# A helical minibinder against ribosomal protein bL9

The starting design was a 64-residue minibinder that lay with its second and third helices against the strands and loops of bL9, a protein of the bacterial large ribosomal subunit.

Target sequence: MKIILTKDIKGLGQEGEIHEVRDGYARNYLLPKGLAIEASGKNIKKIEQIKKSADLKREKLLRETEELQKKLDKISITIEANAGEEEKLFGSITAEDIVNALKSQHDIQIDKHQVNIEEPIKKLGIYKVNIHLIGEIRAELKVWIVQKQNPA

Starting binder: GPEDREELERLANELMEKARELGYTDKELRRLRRMFYRYAKKVGVREGFEDFVEYAKRKAKIKQ

Predicted complex (target, then binder):
């Protein structure tokens, strides 16, 4: 049976895709649960609406992702840290530190799993960190590690 | 090469002049120069200099 997906289904496909599946899978699972409709001539208007809606959603998501990429490429974050001799931090800067700084300083929400730190950040200075967005879209964020101001 | 080292040292000296005007101590200047060398090695001397002028300004604001 040919069906068009009305929602993203892991292992099968994205909303708006047409797949051929076993009749039992369609009739007993996909169709009753509203996860797909039959891709037949009697549903041609619905199929066109689903494809149009899915394309618009994907275009909007890509546009929003490109806007976020441009913003992340333009800004920087500042993280204060304690350092000893030769600018050596007492620990290292984590992806979570970067995520927290992005939220507090720029009101940007990024998951720590999107942050790629290629080499450990163990010294004061400036670093460029990759933020993985959708697909192959990447942003490069400048991270400024400065000496924490101590009371003493 | 030698030309890259000469430009690196010239820009490092200019960075030190700018940071001294911002109130950096001699100890802080030596630290900033080391950080600049490490960064410039990765990104190039011109980008490294431009970024570290801004780094010095940003650090000076935090001290205020």
């Amino acid at each position: 049976m040919k069906i068009i997906l009305t929602k993203d289904i892991k292992g099968l496909g994205q909303e708006g895709e047409i797949h051929e599946v076993r009749d039992g899978y369609a009739r007993n699972y996909l169709l009753p649960k509203g996860l797909a409709i039959e891709a037949s001539g009697k549903n041609i208007k619905k199929i066109e609406q689903i494809k149009k809606s899915a394309d618009l959603k994907r275009e909007k998501l890509l546009r929003e992702t490109e806007e976020l990429q441009k913003k992340l490429d333009k800004i920087s974050i500042t993280i204060e840290a304690n350092a000893g001799e030769e600018e050596k931090l007492f620990g290292s800067i984590t992806a979570e530190d970067i995520v927290n700084a992005l939220k507090s300083q720029h009101d940007i929400q990024i998951d720590k799993h999107q942050v790629n730190i290629e080499e450990p950040i163990k010294k004061l200075g400036i670093y460029k960190v990759n933020i993985h967005l959708i697909g192959e879209i990447r942003a490069e964020l400048k991270v400024w590690i400065v000496q924490k101001q101590n009371p003493a | 090469g030698p030309e890259d080292r000469e430009e690196l040292e010239r820009l490092a000296n200019e960075l030190m002049e700018k940071a001294r005007e911002l109130g950096y101590t001699d100890k802080e200047l030596r630290r900033l120069r080391r950080m600049f060398y490490r960064y410039a090695k990765k990104v190039g001397v011109r980008e490294g200099f431009e970024d570290f002028v801004e780094y010095a300004k940003r650090k000076a604001k935090i001290k205020q």

From helix 2, binder Arg31, Arg34 and Arg38 formed salt bridges with target Glu87, while Met35 rested against target Glu87 and Leu124. Binder Tyr39, Phe52 and Tyr55 gathered around target Ile126. Along helix 3, binder Glu47 and Asp51 paired with target Lys128 and Lys142, and Glu54, Tyr55 and Arg58 lay against target Trp144.

All structures and all gains or losses in binding described here were computed, and none was checked by experiment. Each design was made from, and compared with, the best one so far, called the parent. Mutations always refer to the binder.

## Helix 2 and the start of helix 3

Mutating Tyr39 to Phe was predicted to weaken binding. The helix 2 tyrosine had rested against target Ile126, and the mutant could not be placed on the target with confidence. Only the hydroxyl was removed, which suggests that it mattered, although the parent's contacts did not show how.

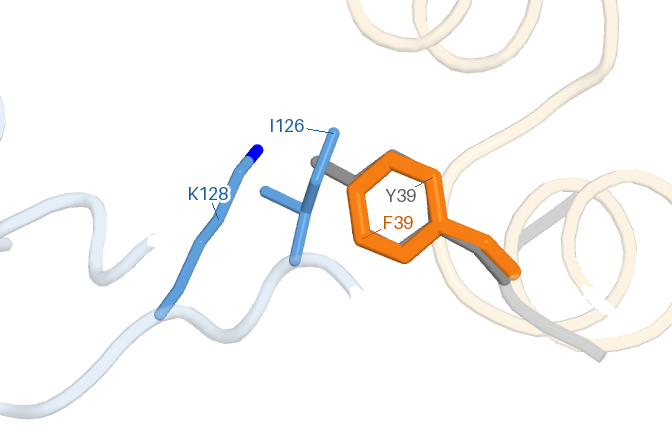
Tyr39 to Phe beside target Ile126 and Lys128, with the old side chain in gray, the new one in orange and target residues in blue. In every panel, a dashed line is a polar contact in that particular model; the text goes by what most predictions agree on, which may be fewer bonds.

A design combining Arg31 to Gln with Glu47 to Leu scored far below the parent. Besides bridging to target Glu87, Arg31 had touched Leu124 and made hydrogen bonds to Gln147 and the Gly84 backbone. Glu47, on helix 3, had paired with target Lys128. Neither neutral replacement can form a salt bridge, but the mutant's pose was uncertain and the loss could not be divided between them.

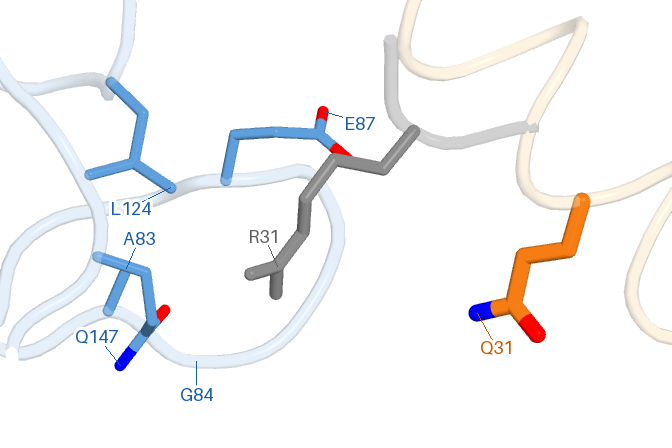
Arg31 to Gln, laid onto the parent's pose, with target Ala83, Gly84, Glu87, Leu124 and Gln147.

Arg30 to Met left the calculation essentially unmoved, and the parent was kept. Although next to Arg31 in helix 2, this position made no lasting contact with the target as either residue, which probably explains why its charge was dispensable.

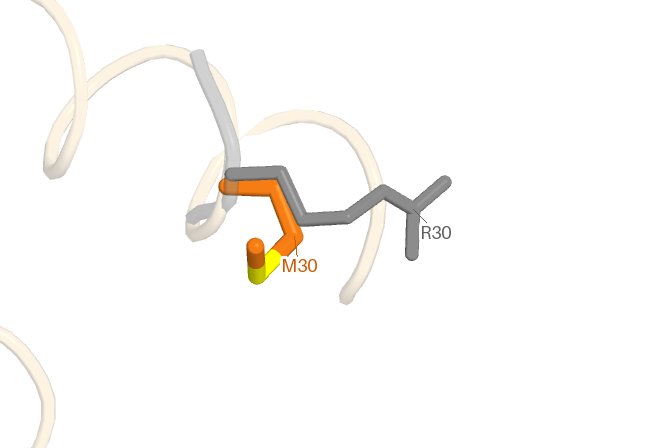
Arg30 to Met, with no target residue close enough to be drawn.

## Helix 3 along the target's strands

Gly48 to Ala together with Phe52 to Tyr scored above the parent. Phe52 had simply leaned on target Ile126, whereas tyrosine also reached Gly125 and made a hydrogen bond to the Ile126 backbone. A hydroxyl suits a strand with an available backbone polar group. Position 48 stayed clear of the target, though alanine may have steadied helix 3, so neither mutation can take sole credit. Binder Val43, Asp51 and Lys59 also settled against target Lys128, Lys142 and Val146, respectively. Both mutations were carried forward.

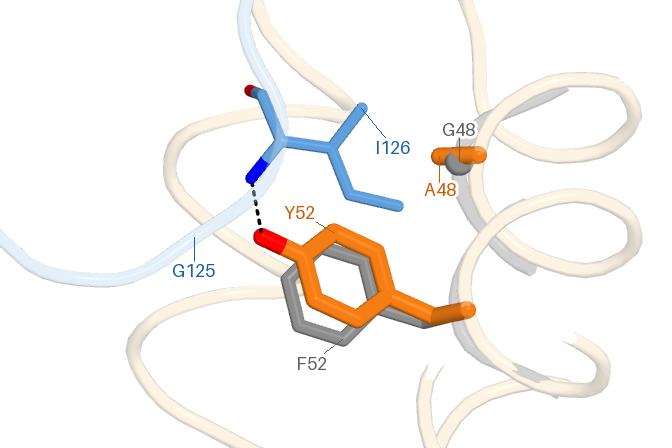
Phe52 to Tyr and Gly48 to Ala, with target Gly125 and Ile126.

Glu47 to His was strongly disfavored by the calculation. The salt bridge to target Lys128 gave way to a glancing contact, and binder Val43 lost its hold on the same lysine. Histidine, usually uncharged, offers little to a lysine's positive tip.

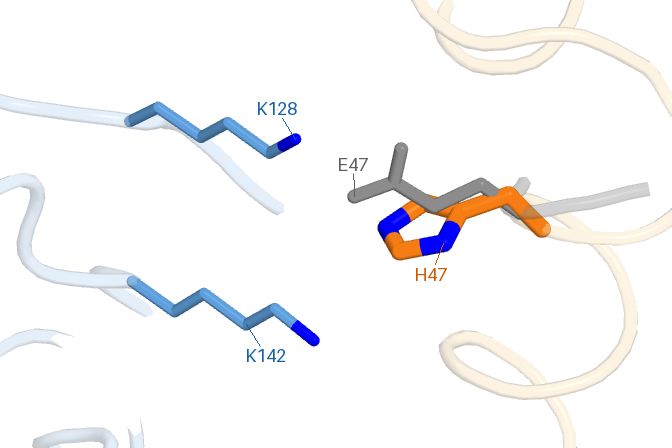
Glu47 to His, with target Lys128 and Lys142.

Glu47 to Asp was predicted to weaken binding. The charge was preserved, yet aspartate kept no steady contact with the target, and binder Val43 again left target Lys128. Being one methylene shorter, it probably could not reach the lysine, so this position seemed to need length as well as charge.

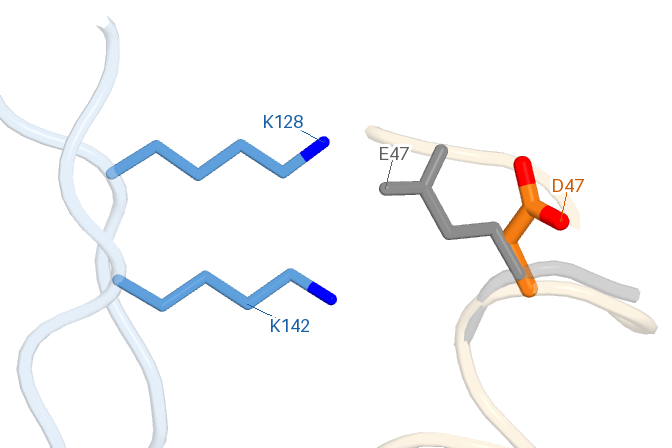
Glu47 to Asp, with target Lys128 and Lys142.

With Tyr52 to Met and Ile62 to Tyr, the design scored below the parent. Methionine only brushed target Ile126, giving up the backbone hydrogen bond and the Gly125 contact. At the end of helix 3, Ile62 had grazed target Thr78, Glu80, Val146 and Gln149, and the new tyrosine lay against Glu80. Elsewhere, binder Arg38 gained contact with target Lys123 while Val43 lost Lys128. The losses at position 52 were the likelier cause, though the mutations were not separated.

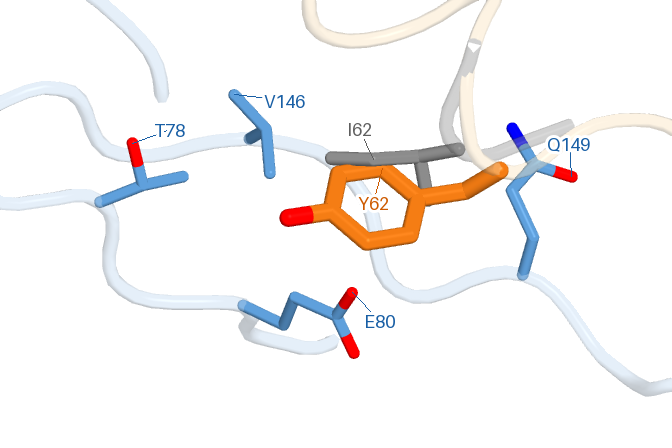
Ile62 to Tyr, with target Thr78, Glu80, Val146 and Gln149.

The calculation disfavored the pairing of Glu54 to Lys with Tyr55 to Ile. Lysine lay against target Trp144 as glutamate had. Tyr55, however, had spanned target Gly125, Ile126, Trp144, Ile145 and Val146, with a hydrogen bond to the Ile145 backbone, and isoleucine retained only Ile126 and Trp144. Binder Tyr52 and Lys59 also slipped off target Gly125 and Val146. A short, branched side chain seemed a poor substitute for a ring lying across neighboring strands.

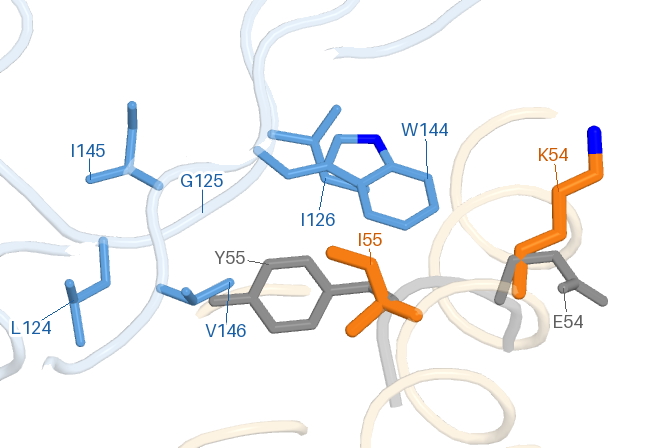
Tyr55 to Ile and Glu54 to Lys, with target Leu124, Gly125, Ile126, Trp144, Ile145 and Val146.

Tyr52 to Leu was predicted to weaken binding sharply. Leucine still touched target Ile126, but it missed Gly125 and had no hydroxyl for the backbone hydrogen bond. With the mutation made alone, the inference was more direct: hydrophobic contact did not replace what tyrosine supplied.

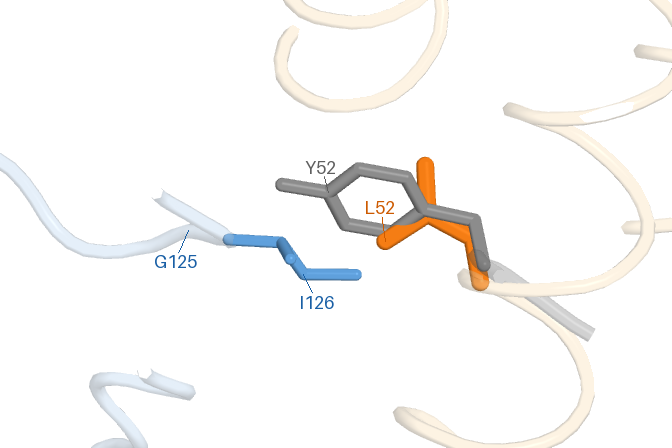
Tyr52 to Leu, with target Gly125 and Ile126.

Ile62 to Lys scored about level with the parent and was not adopted. The lysine formed a salt bridge with target Glu80, and binder Arg38 gained contact with target Lys123. Against that, binder Tyr55 lost its packing with target Ile145, Arg58 its hydrogen bond to Ser76, and Lys59 its contact with Val146. The gains and losses may have cancelled.

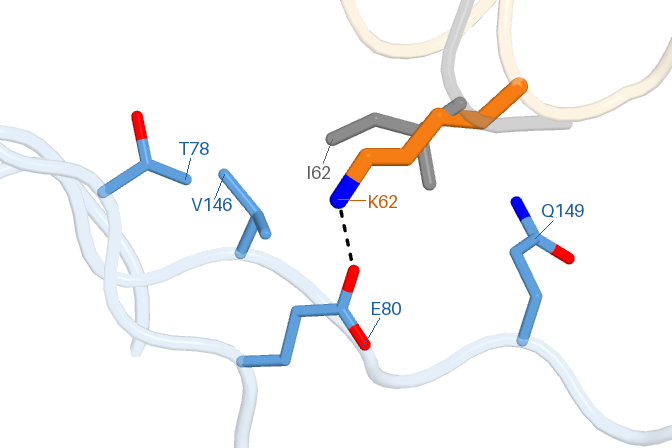
Ile62 to Lys, with target Thr78, Glu80, Val146 and Gln149.

Combining Tyr52 to Ile with Tyr55 to Phe put the design far below the parent. No reliable pose emerged, so the new contacts could not be read. The mutations removed the hydroxyls from the tyrosines that had bonded to the backbone of target Ile126 and Ile145, plausibly loosening the middle of the interface, but their separate costs remained unknown.

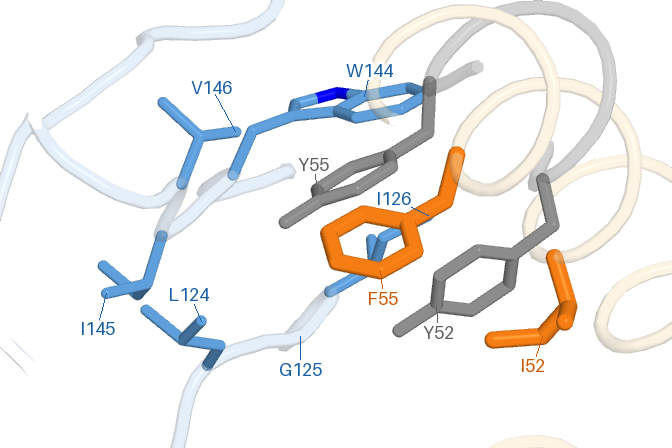
Tyr55 to Phe and Tyr52 to Ile, with target Leu124, Gly125, Ile126, Trp144, Ile145 and Val146.

## Around target Lys128, Trp144 and Val146

Val43 to Ile, at the end of helix 2, was disfavored by the calculation. Valine had nestled against target Lys128, but isoleucine made no steady contact, and binder Lys59 also left target Val146. The extra carbon may have fitted poorly beside the lysine.

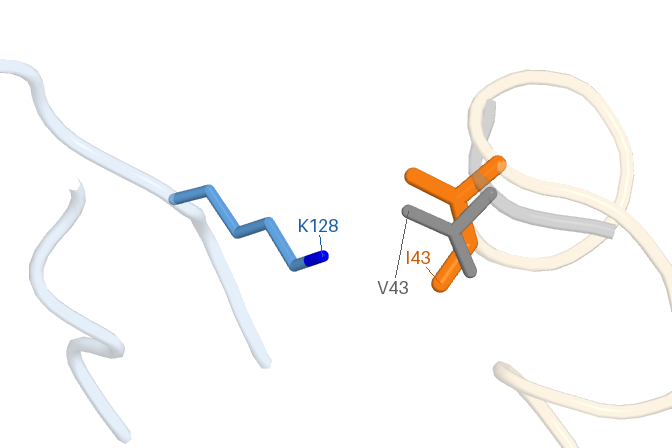
Val43 to Ile, with target Lys128.

Arg58 to Ala was predicted to strengthen binding. This helix 3 arginine had made hydrogen bonds to target Ser76 and Thr78 and lain against Trp144. Alanine kept only the tryptophan contact, and binder Lys59 came away from target Val146, so the contacts did not explain the gain. Perhaps ordering a long, charged side chain had cost more than its hydrogen bonds returned. This design became the parent.

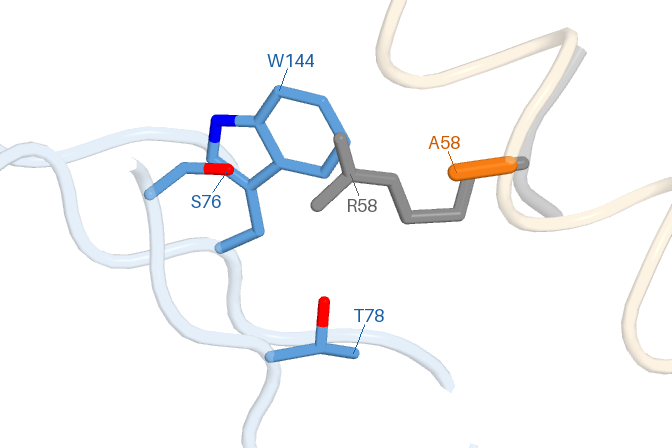
Arg58 to Ala, with target Ser76, Thr78 and Trp144.

Lys59 to Val was favored by the calculation. In the current parent the lysine had no persistent partner, whereas valine sat against target Val146. A compact nonpolar group probably covered that hydrophobic side chain more steadily than a flexible, charged one. The valine was carried forward.

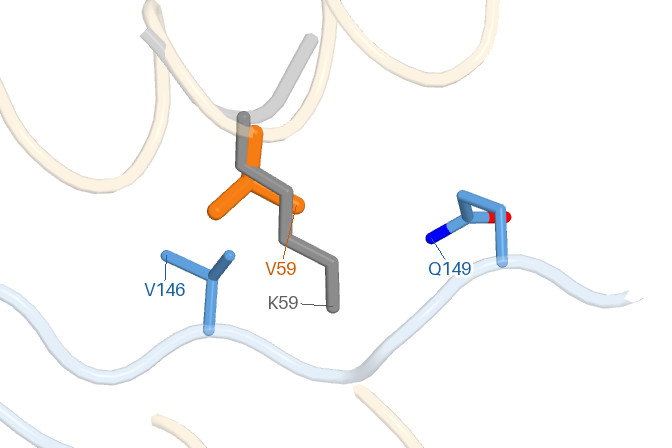
Lys59 to Val, with target Val146 and Gln149.

Glu54 to Asn with Tyr55 to Ile scored far below the parent. Asparagine stayed against target Trp144, and isoleucine touched Ile126, Trp144 and Val146, but Gly125 and Ile145 were lost, including the backbone hydrogen bond. Binder Val43 and Tyr52 also let go of target Lys128 and Gly125. As in the earlier pairing, the contacts pointed mainly to position 55.

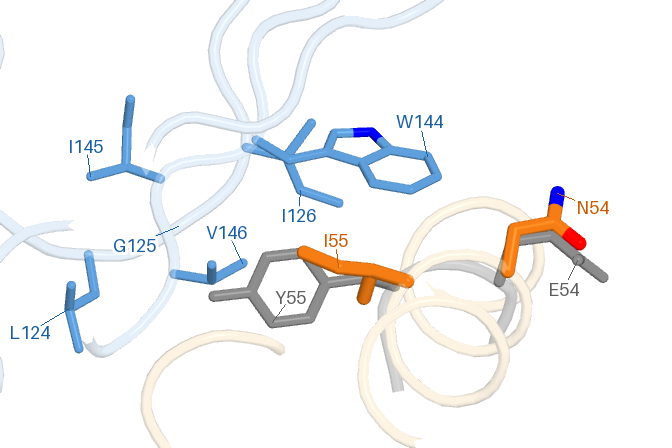
Tyr55 to Ile and Glu54 to Asn, with target Leu124, Gly125, Ile126, Trp144, Ile145 and Val146.

Together, Arg20 to Gln and Tyr52 to Met were predicted to weaken binding. Position 20, on helix 1, had no steady target contact before or after. Methionine rested on target Ile126 without the hydrogen bond or the Gly125 contact, and binder Val43 and Asp51 lost their packing against target Lys128 and Lys142. This fitted the other replacements of Tyr52, although an indirect effect from helix 1 could not be excluded.

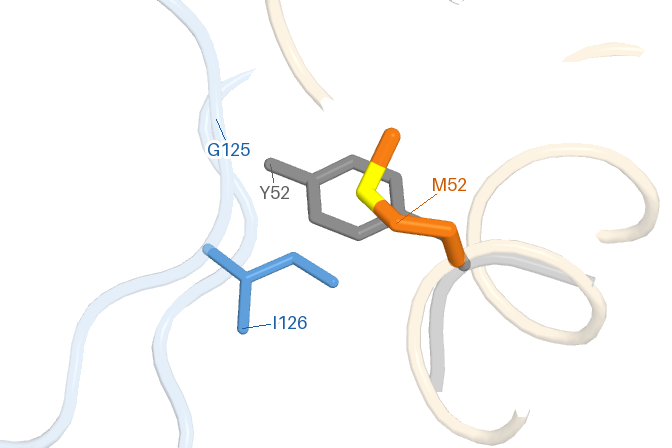
Tyr52 to Met, with target Gly125 and Ile126.

Glu54 to Lys on its own made no appreciable difference to predicted binding, and the parent stood. Either residue lay against target Trp144, presumably through its aliphatic stem, so the sign of the charge seemed unimportant. Although the parent had since changed, this supported blaming Tyr55 to Ile for the earlier loss with Lys54.

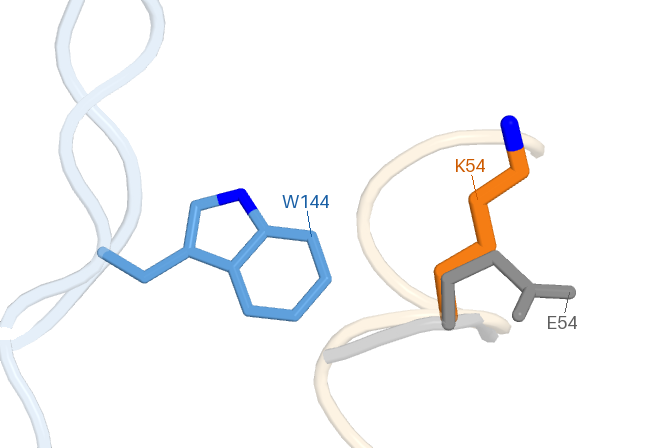
Glu54 to Lys, with target Trp144.

Ile62 to Met was neither favored nor disfavored, so isoleucine stayed. Methionine turned glancing contacts into firmer ones with target Glu80 and Val146, but extra contact at this edge apparently counted for little.

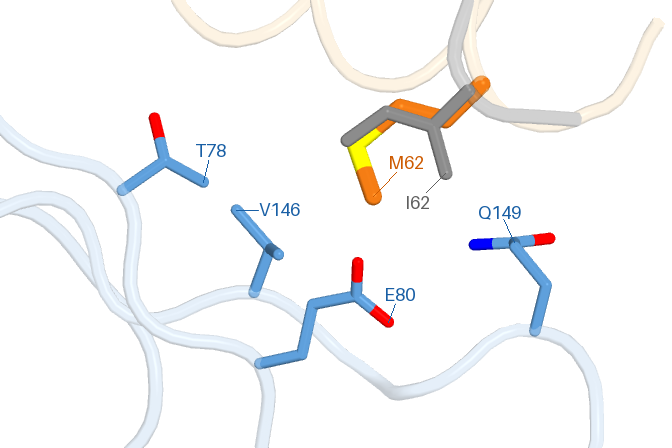
Ile62 to Met, with target Thr78, Glu80, Val146 and Gln149.

Ile62 to Asn scored much the same as the parent and was not kept. The small polar side chain made no lasting contact, and binder Tyr55 lost its packing against target Ile145. With lysine, methionine and asparagine all tolerated, position 62 appeared peripheral.

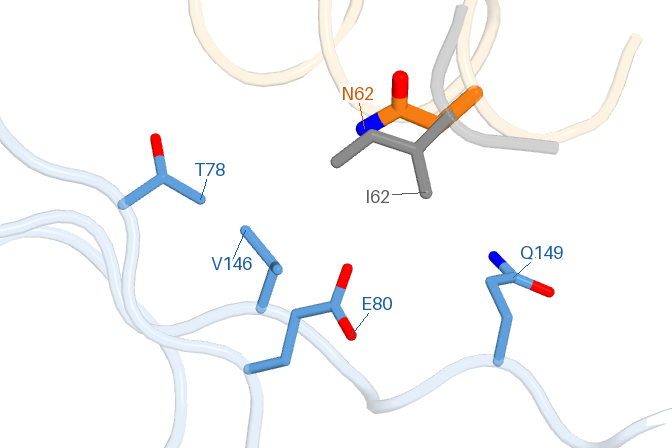
Ile62 to Asn, with target Thr78, Glu80, Val146 and Gln149.

## The complex as a whole

The best design carried Gly48 to Ala, Phe52 to Tyr, Arg58 to Ala and Lys59 to Val, all on helix 3. It scored far above the starting design, and its interface was predicted with confidence.

Final binder: GPEDREELERLANELMEKARELGYTDKELRRLRRMFYRYAKKVGVREAFEDYVEYAKAVAKIKQ

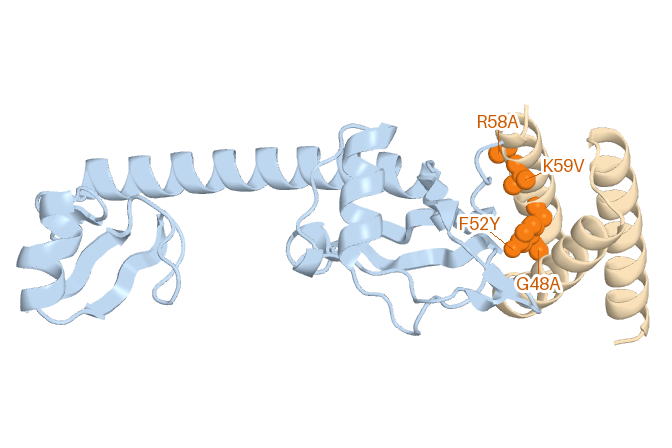
The final complex, with the target in pale blue, the binder in pale orange and the side chains that differ from the start as orange spheres.

## What this target wants

The predictions favored tyrosines at binder positions 52 and 55, where they covered target Gly125, Ile126 and the Trp144–Val146 strand and made hydrogen bonds to the backbone of Ile126 and Ile145. Every design that replaced either tyrosine scored lower. Tyrosine was also preferred to phenylalanine at 39. Beside this core, the calculation favored alanine at 58 against target Trp144 and valine at 59 against Val146, rather than long basic residues. Alanine at 48 arrived with Tyr52 and was never tested alone.

At target Lys128, the predictions favored glutamate at binder position 47 and valine at 43, and argued against a shorter acid or histidine at 47 and isoleucine at 43. The final model also retained binder Asp51 against target Lys142, and Arg31, Arg34, Met35 and Arg38 around target Glu87, although none of these was mutated alone. Binder positions 30, 54 and 62 accepted the single mutations tried without predicted gain, making them the likeliest places to vary while leaving the tyrosines and salt bridges intact.